Mutations in a nanobody directed at a desulfoferrodoxin iron-binding domain

The target is a desulfoferrodoxin ferrous iron-binding domain-containing protein from Campylobacterales. All structures and effects on binding described here are computed, not measured.

Target sequence: MLRRDALKLAAIAALATTYASAYDEKLIVNKKKMEIKDPANMTELELKHSPEIKVGAADAQGFSLVEVNIGQKGVIHPSVDNHWIYEIELLADGKKVADVSLEPTTSRGFLAARVNTKDVKILSAISRCNLHGEYSASIKL

Starting nanobody (numbered sequentially, not by an antibody scheme): EVQLVESGGGVVQPGGSLRLSCVASRIGGRIEAVAWYRQTPGNQRDWLATILLSGLTLYADSVKGRFTVSRDNAKNTVYLQMNSLRPEDTALYYCRDEDDDYWGQGTLVTVSS

Modelled complex:
């Protein structure tokens, strides 16, 4: 499914046009950048919003499967009409390599990508929740 | 742990008003997002409104213009002001901690026709 979203055929008309979200953008009420207060004693809120990054072995061309779940230690962020992860961003050494825009109820906070991990020192992910703002996590490679 | 205690439910005539309270406390801080839901027998709980510590609010279309959510952070209390009540607003009303996913016990609102 290349560019067809159920709601918009008009987005086909222009190369610079991005597809509109199906959700009402007014539902995104908090864009604050949050920090973990004590990494040794994370709260449920912090666990529910923090990305968990897993990296597989590199393939023959130097690409690794990178998976990002939203929620650490088995805590999973919900996806309902009024509360969900609307975006995940994956970065390699501070440069964006992938992102995903997510719809409430029909999808849940996860991103997977094949990432060229040759010479990459840090993978980072950003989770954006419509109510609780933006959380990030990193791993060293 | 989280404690959520709703109050203010009761019987009111159609067209009337009622204010619900939810004392929402947690050891170690305040709850960022608190929401109100309601439930009729045999149905799922319906989301009504959400309020953040900042005072920012969200409303379901079904109650927009009639219900107002507010909070007093010093008292750890969230309010639901319900105006122009109708018989279909009869339900058990819950507050919910959206940070940690805890529910209150509910308070009953009856709008008698």
């Amino acid at each position: 499914m290349l560019r067809r979203d159920a709601l918009k055929l008009a987005a086909i008309a222009a190369l610079a046009t991005t597809y509109a979200s199906a959700y009402d953008e007014k539902l995104i009420v908090n864009k604050k950048k949050m920090e973990i207060k004590d990494p040794a004693n994370m709260t449920e809120l912090e666990l529910k919003h923090s990305p968990e990054i897993k990296v597989g072995a590199a393939d023959a061309q130097g690409f690794s499967l990178v998976e990002v779940n939203i929620g650490q230690k088995g805590v999973i962020h919900p996806s309902v009409d009024n509360h969900w992860i609307y975006e995940i961003e994956l970065l390699a050494d501070g440069k964006k390599v992938a992102d995903v825009s997510l719809e409430p109820t029909t999808s849940r906070g996860f991103l997977a990508a094949r990432v060229n991990t040759k010479d990459v020192k840090i993978l980072s992910a950003i989770s954006r929740c419509n109510l609780h703002g933006e959380y990030s996590a990193s791993i060293k490679l | 742990e989280v404690q959520l205690v709703e109050s203010g439910g009761g019987v009111v005539q159609p067209g009337g008003s009622l204010r619900l309270s939810c004392v929402a406390s947690r050891i170690g801080g305040r709850i960022e997002a608190v929401a109100w839901y309601r439930q009729t027998p045999g149905n799922q709980r319906d989301w009504l409104a959400t309020i953040l510590l900042s005072g920012l609010t969200l409303y379901a279309d079904s109650v927009k213009g009639r219900f107002t959510v507010s909070r007093d952070n010093a008292k750890n209390t969230v309010y639901l002001q319900m105006n122009s009540l109708r018989p279909e607003d009869t339900a058990l009303y819950y507050c919910r901690d959206e940070d940690d996913d805890y529910w209150g016990q509910g308070t009953l609102v009856t709008v008698s026709s």

The site spans target helices and loops. Initially, binder CDR2 covers target Leu27, Val29 and Leu131, while the acidic CDR3 meets target Leu45, Lys48 and His132. Binder Glu32 (CDR1) also touches target His132, and framework Trp47 rests against target Asn82. Mutations are always in the binder, and each variant is compared with the current lead, the best design so far.

1. In the L52F+E98A variant, the predicted interaction with the target is greatly weakened. Leu52 (CDR2) lies against target Val29, and Glu98 (CDR3) forms a backbone hydrogen bond with target Lys48. The variant has no reliable pose, so added bulk and lost charge cannot be told apart as causes.

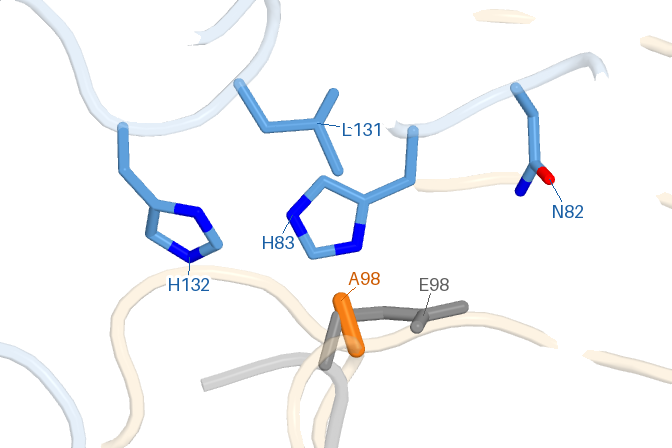
E98A on the earlier pose near target His83, Leu131 and His132, with the old side chain gray, the new orange and target residues blue. Here and below, any dashes link polar atoms that lie close in one sampled model; the discussion ignores those that don't recur across predictions.

2. E98I+D99G is likely, relative to the current lead, to be highly detrimental to binding. Asp99 (CDR3) touches target Leu45 and hydrogen-bonds to target His132 and, through backbone, Lys48. Removing two carboxylates beside a lysine and loosening the loop may explain why no dependable complex emerges.

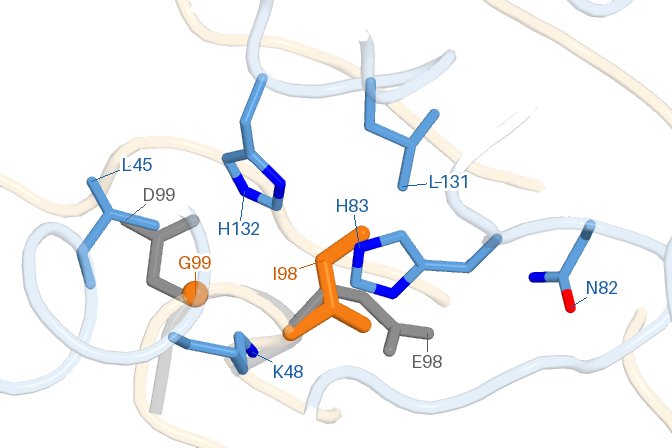
E98I+D99G on the earlier pose near target Leu45, Lys48 and His132.

3. Here L52I+E98L raises predicted binding. The pose shifts: residue 52 moves from target Val29 to Leu131 and His132, and Leu98 exchanges the bond with target Lys48 for contact with His83. Binder Arg26 gains a salt bridge to target Glu44, and Glu32 reaches target Leu45 and hydrogen-bonds to His132, although binder Thr50, Leu58 and Asp99 lose nonpolar contacts. Both mutations enter the lead.

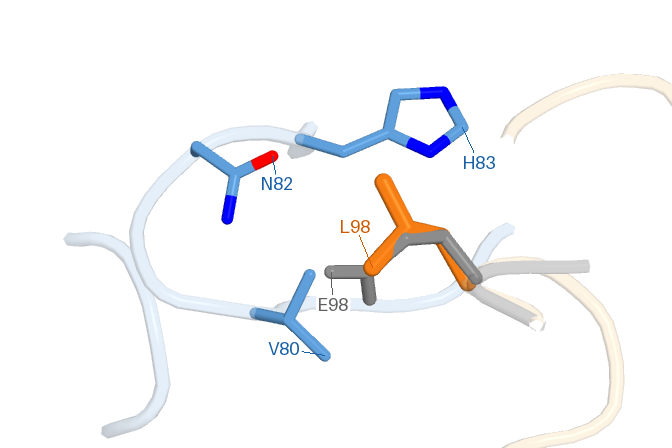
E98L near target Val80, Asn82 and His83, with the old binder laid onto the new pose.

4. For the E32I+D99E variant, the interface is predicted to bind far worse, and its geometry is uncertain. Isoleucine cannot reproduce the Glu32 hydrogen bond to target His132. Glutamate keeps the charge of Asp99, now salt-bridged to target Lys48, but may place it poorly.

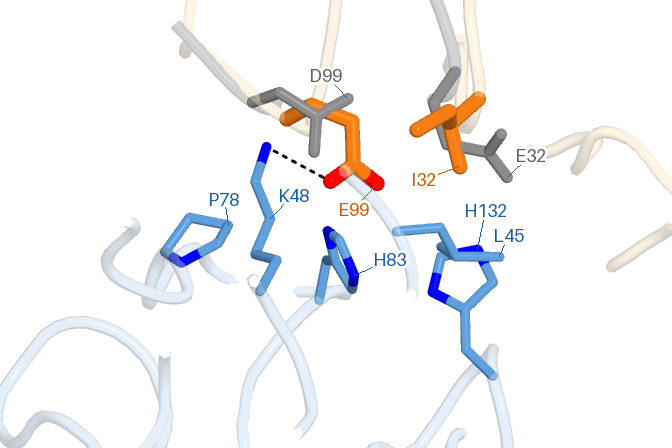
E32I+D99E near target Leu45, Lys48 and His132.

5. In the E32D+I52F+D100E variant, the modelled interaction is much weaker, with no trustworthy pose. Aspartate may be too short to reach target His132, and phenylalanine may crowd target Leu131. Binder Asp100 (CDR3) has no stable contact to lose.

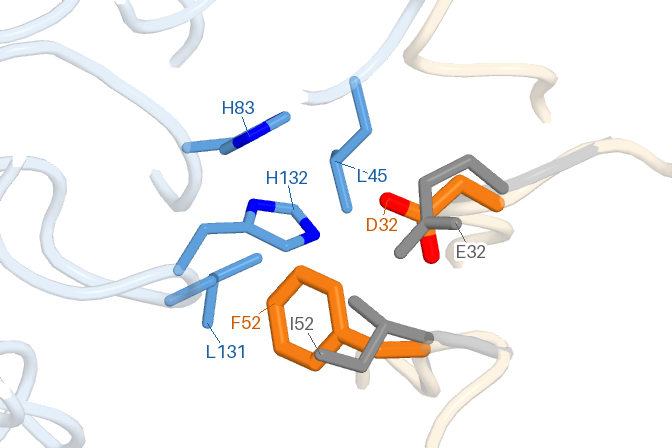
E32D+I52F on the earlier pose near target Leu45, Leu131 and His132.

6. L56I+L58M+D99S is likely to be very damaging to binding. In the lead, CDR2 residues Leu56 and Leu58 cover target Val29 and Leu27, respectively. Their replacements stay nonpolar, whereas serine forfeits the salt bridge to target Lys48, a possible reason the binder cannot be placed with confidence.

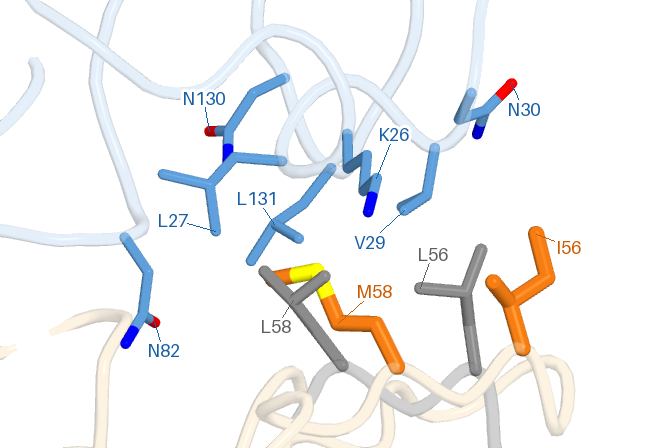
L56I+L58M near target Leu27, Val29 and Leu131.

7. Here L56R+L98G sharply lowers predicted binding. Arginine brings a charge beside target Val29, and glycine removes the side chain resting on target His83 while making CDR3 more flexible. Without a credible pose, neither can be singled out.

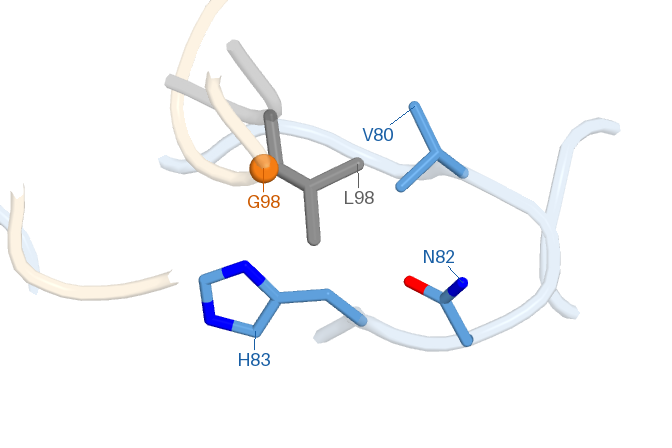
L98G near target Val80, Asn82 and His83.

8. For the L56K+L58I variant, the interface is predicted to bind better. Lys56 still contacts target Val29, plausibly through its aliphatic stem, and Ile58 still covers target Leu27. As the pose shifts, binder Ala33 and Thr50 settle against target Leu131. Glu32 trades its hydrogen bond to target His132 for one to Asn30 and leaves Leu45, and the Arg26 salt bridge is lost. Closer packing around target Leu131 may outweigh these losses. Both mutations are carried forward.

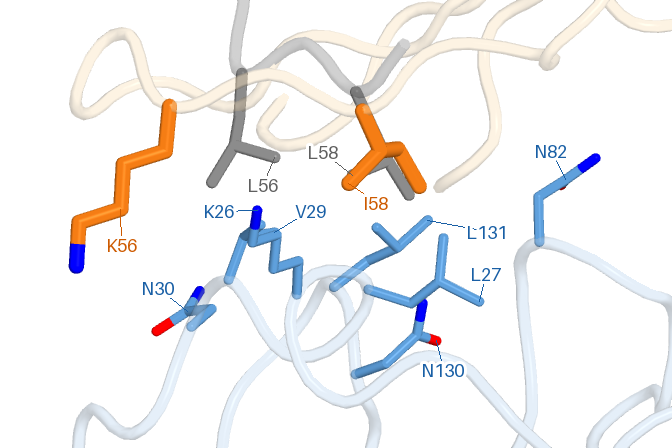
L56K+L58I near target Leu27, Val29 and Asn30.

9. In the A33Y+I58Q+D100R variant, the computed interaction is severely weakened and the pose unresolved. Tyrosine may not fit where Ala33 (CDR1) meets target Leu131, and glutamine puts a polar group against target Leu27. Arginine reverses the charge at a position that only grazes target Glu44 and Leu45.

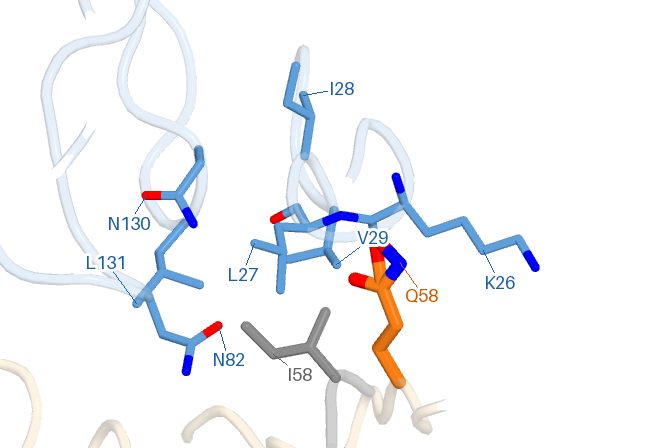
I58Q near target Leu27, Val29 and Leu131.

10. T50V+I58L+D99S is likely to be detrimental to binding. Val50 (CDR2) adds target Asn82 to its Leu131 contact, and Leu58 adds target Val29 to Leu27. Binder Trp47 and Leu98 gain hydrogen bonds with target Asp81 and His83, respectively. Ser99 keeps the bonds to target Lys48 and His132 but loses its charge and the Leu45 contact, which may cost more than these gains repay.

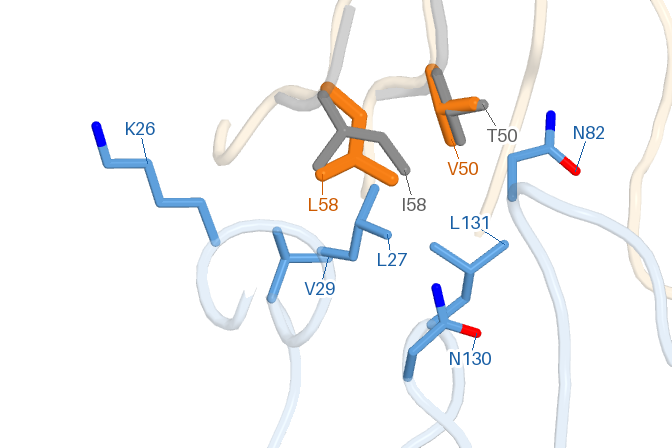
T50V+I58L near target Leu27, Asn82 and Leu131.

11. Here I52F+K56L greatly lowers predicted binding, leaving no well-defined complex. Ile52 sits among target Val29, Asn30 and Leu131, where an aromatic ring may be too large. Leucine at 56, against target Val29, served in earlier leads, so phenylalanine is the likelier culprit.

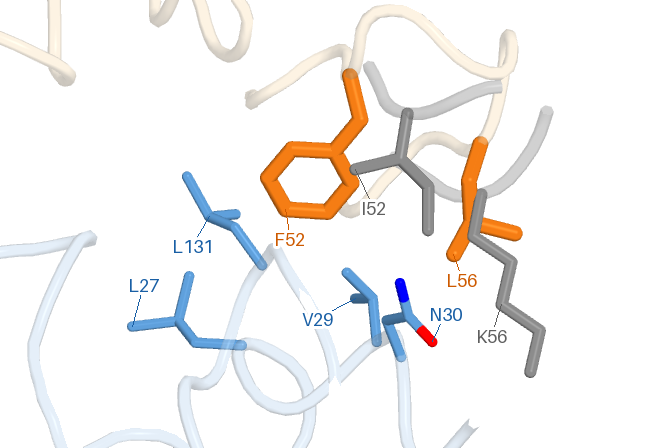
I52F+K56L near target Val29, Asn30 and Leu131.

12. For the E32L+I58L variant, the interface is expected to bind far worse, and no convincing pose is found. Leu58 kept contact with target Leu27 in variant 10. Suspicion therefore falls on Leu32, which cannot hydrogen-bond to target Asn30 as glutamate does.

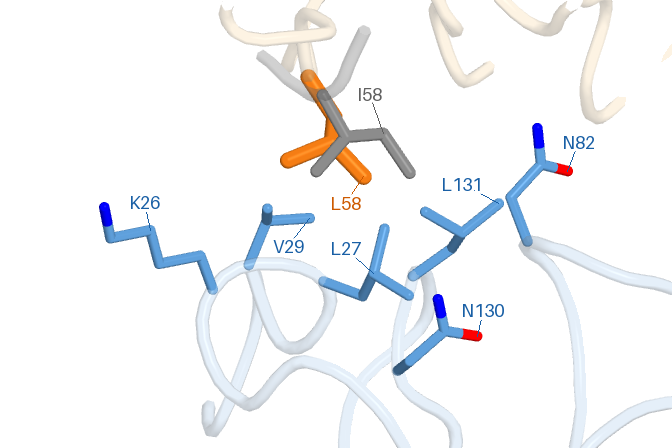
I58L near target Leu27, Val29 and Leu131.

13. In the I52N+L98Y+D99T variant, the predicted interaction is much weaker and the binder's placement unclear. Asparagine brings polarity between target Val29 and Leu131, tyrosine enlarges a residue that only brushes the target, and threonine removes the carboxylate near target Lys48 and His132. Any of these could contribute.

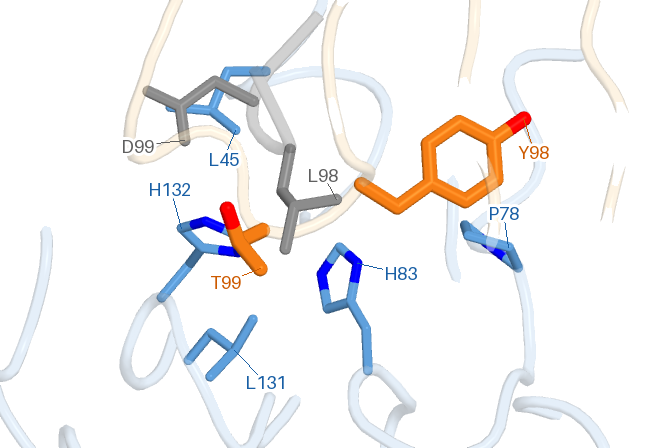
L98Y+D99T near target Leu45, His83 and His132.

14. G29S+K56R+L98E is likely to be beneficial for binding. Binder residue 29 (CDR1) makes no lasting contact before or after, and Arg56 keeps the contact with target Val29. The restored Glu98 lies against target Leu131, which leucine merely skimmed, and binder Asp101 regains its initial salt bridge to target Lys48. A more acidic CDR3 may suit that lysine, though no mutation is isolated. All three join the lead.

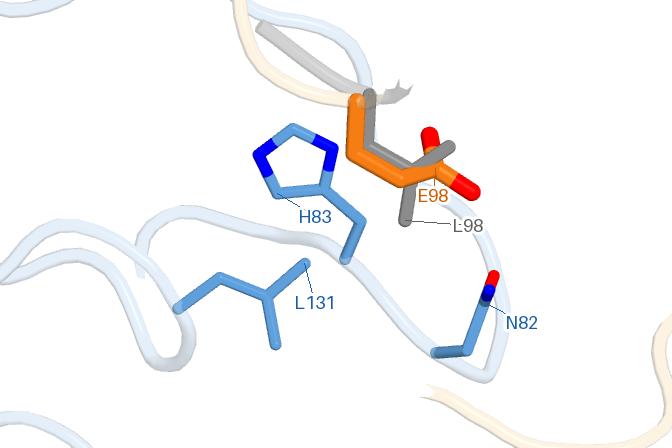
L98E near target Asn82, His83 and Leu131.

15. Here I52V+T57S+D99E strongly lowers predicted binding. The smaller Val52 loses target Asn30, while residue 57 (CDR2) remains marginal to target Val29. Glu99 keeps target Leu45 but loses the hydrogen bonds to Lys48 and His132, and the Asp101 salt bridge disappears. A new bond from Arg56 to the backbone of target Ile28 does not compensate. Position 99 appears to need the right length as well as charge.

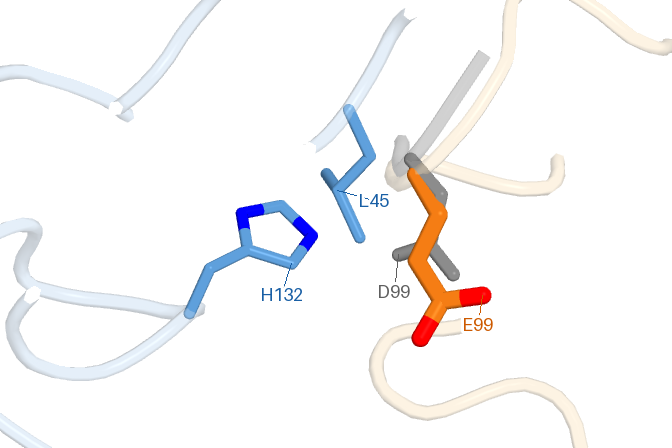
D99E near target Leu45 and His132.

16. For the R56Y+E98L variant, the modelled interface binds far worse. Tyr56 touches target Val29 and Asn30, and Leu98 moves from target Leu131 to His83. The shifted pose gives binder Glu32 and Tyr37 hydrogen bonds to target His132 and Asp81, respectively, but pulls Ala33 and Thr50 off target Leu131 and Ile52 off Val29. Leu98 featured in earlier leads, so the lost packing probably matters more than leucine itself.

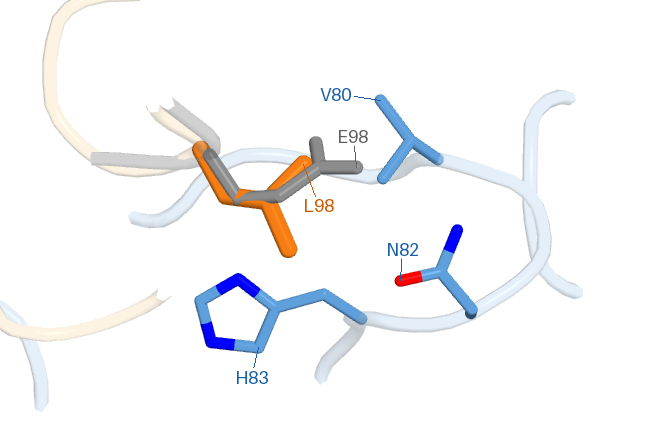
E98L near target Val80, Asn82 and His83, with the old binder laid onto the new pose.

17. In the R56I+D99N variant, the predicted interaction is greatly weakened, without a reliable pose. Isoleucine replaces the long, flexible side chain over target Val29 with a branched one. Asparagine keeps the shape of Asp99 but not its charge, which may matter beside target Lys48 and His132.

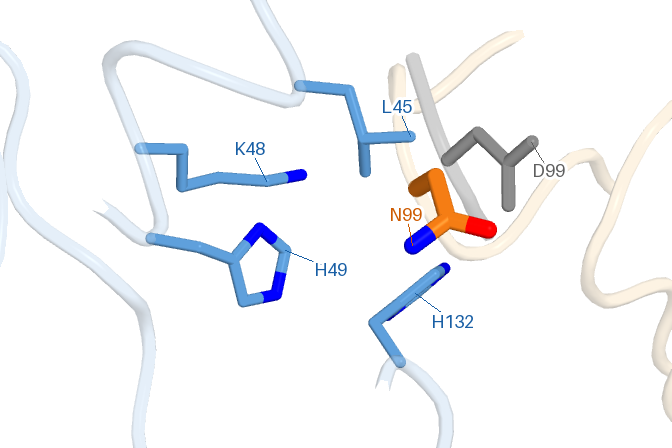
D99N on the earlier pose near target Leu45, Lys48 and His132.

18. A33H+D99S is likely to be highly detrimental to binding. Serine again removes the charge near target Lys48, but variant 10 retained a pose with it. The uncertain complex here may thus reflect histidine crowding target Leu131.

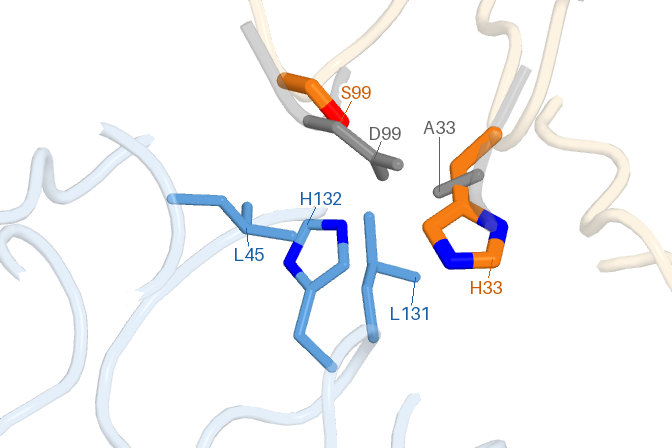
A33H+D99S near target Leu45, Leu131 and His132.

The best design is variant 14, which differs from the start by G29S+L52I+L56R+L58I. It has a confidently modelled interface and is predicted to bind far better than the starting nanobody.

Final sequence: EVQLVESGGGVVQPGGSLRLSCVASRIGSRIEAVAWYRQTPGNQRDWLATIILSGRTIYADSVKGRFTVSRDNAKNTVYLQMNSLRPEDTALYYCRDEDDDYWGQGTLVTVSS

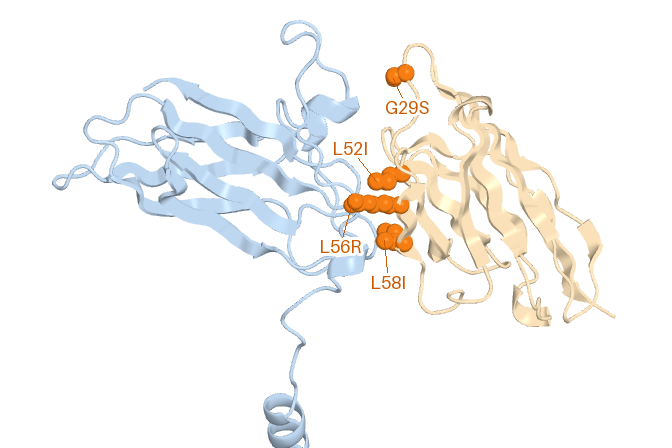
The final complex, with the target pale blue, the binder pale orange and side chains that differ from the start as orange spheres.

The predictions favor close, mostly aliphatic packing over target Leu27, Val29 and Leu131, supplied by a small Ala33, Thr50, and isoleucine at binder positions 52 and 58. Position 56 accepts a long basic side chain against target Val29. They also favor an acidic CDR3, with Asp99 meeting target Leu45, Lys48 and His132, Asp101 pairing with Lys48, and Glu98 lying against Leu131, although position 98 can accommodate leucine. Binder Glu32 contacts target His132, and framework Tyr37 and Trp47 engage target Asn82.

The predictions disfavor aromatic rings at binder positions 33 and 52, and every tested replacement of Glu32 or Asp99, even by the other acidic residue. Because mutations always came in combination, these preferences are inferred from recurring patterns.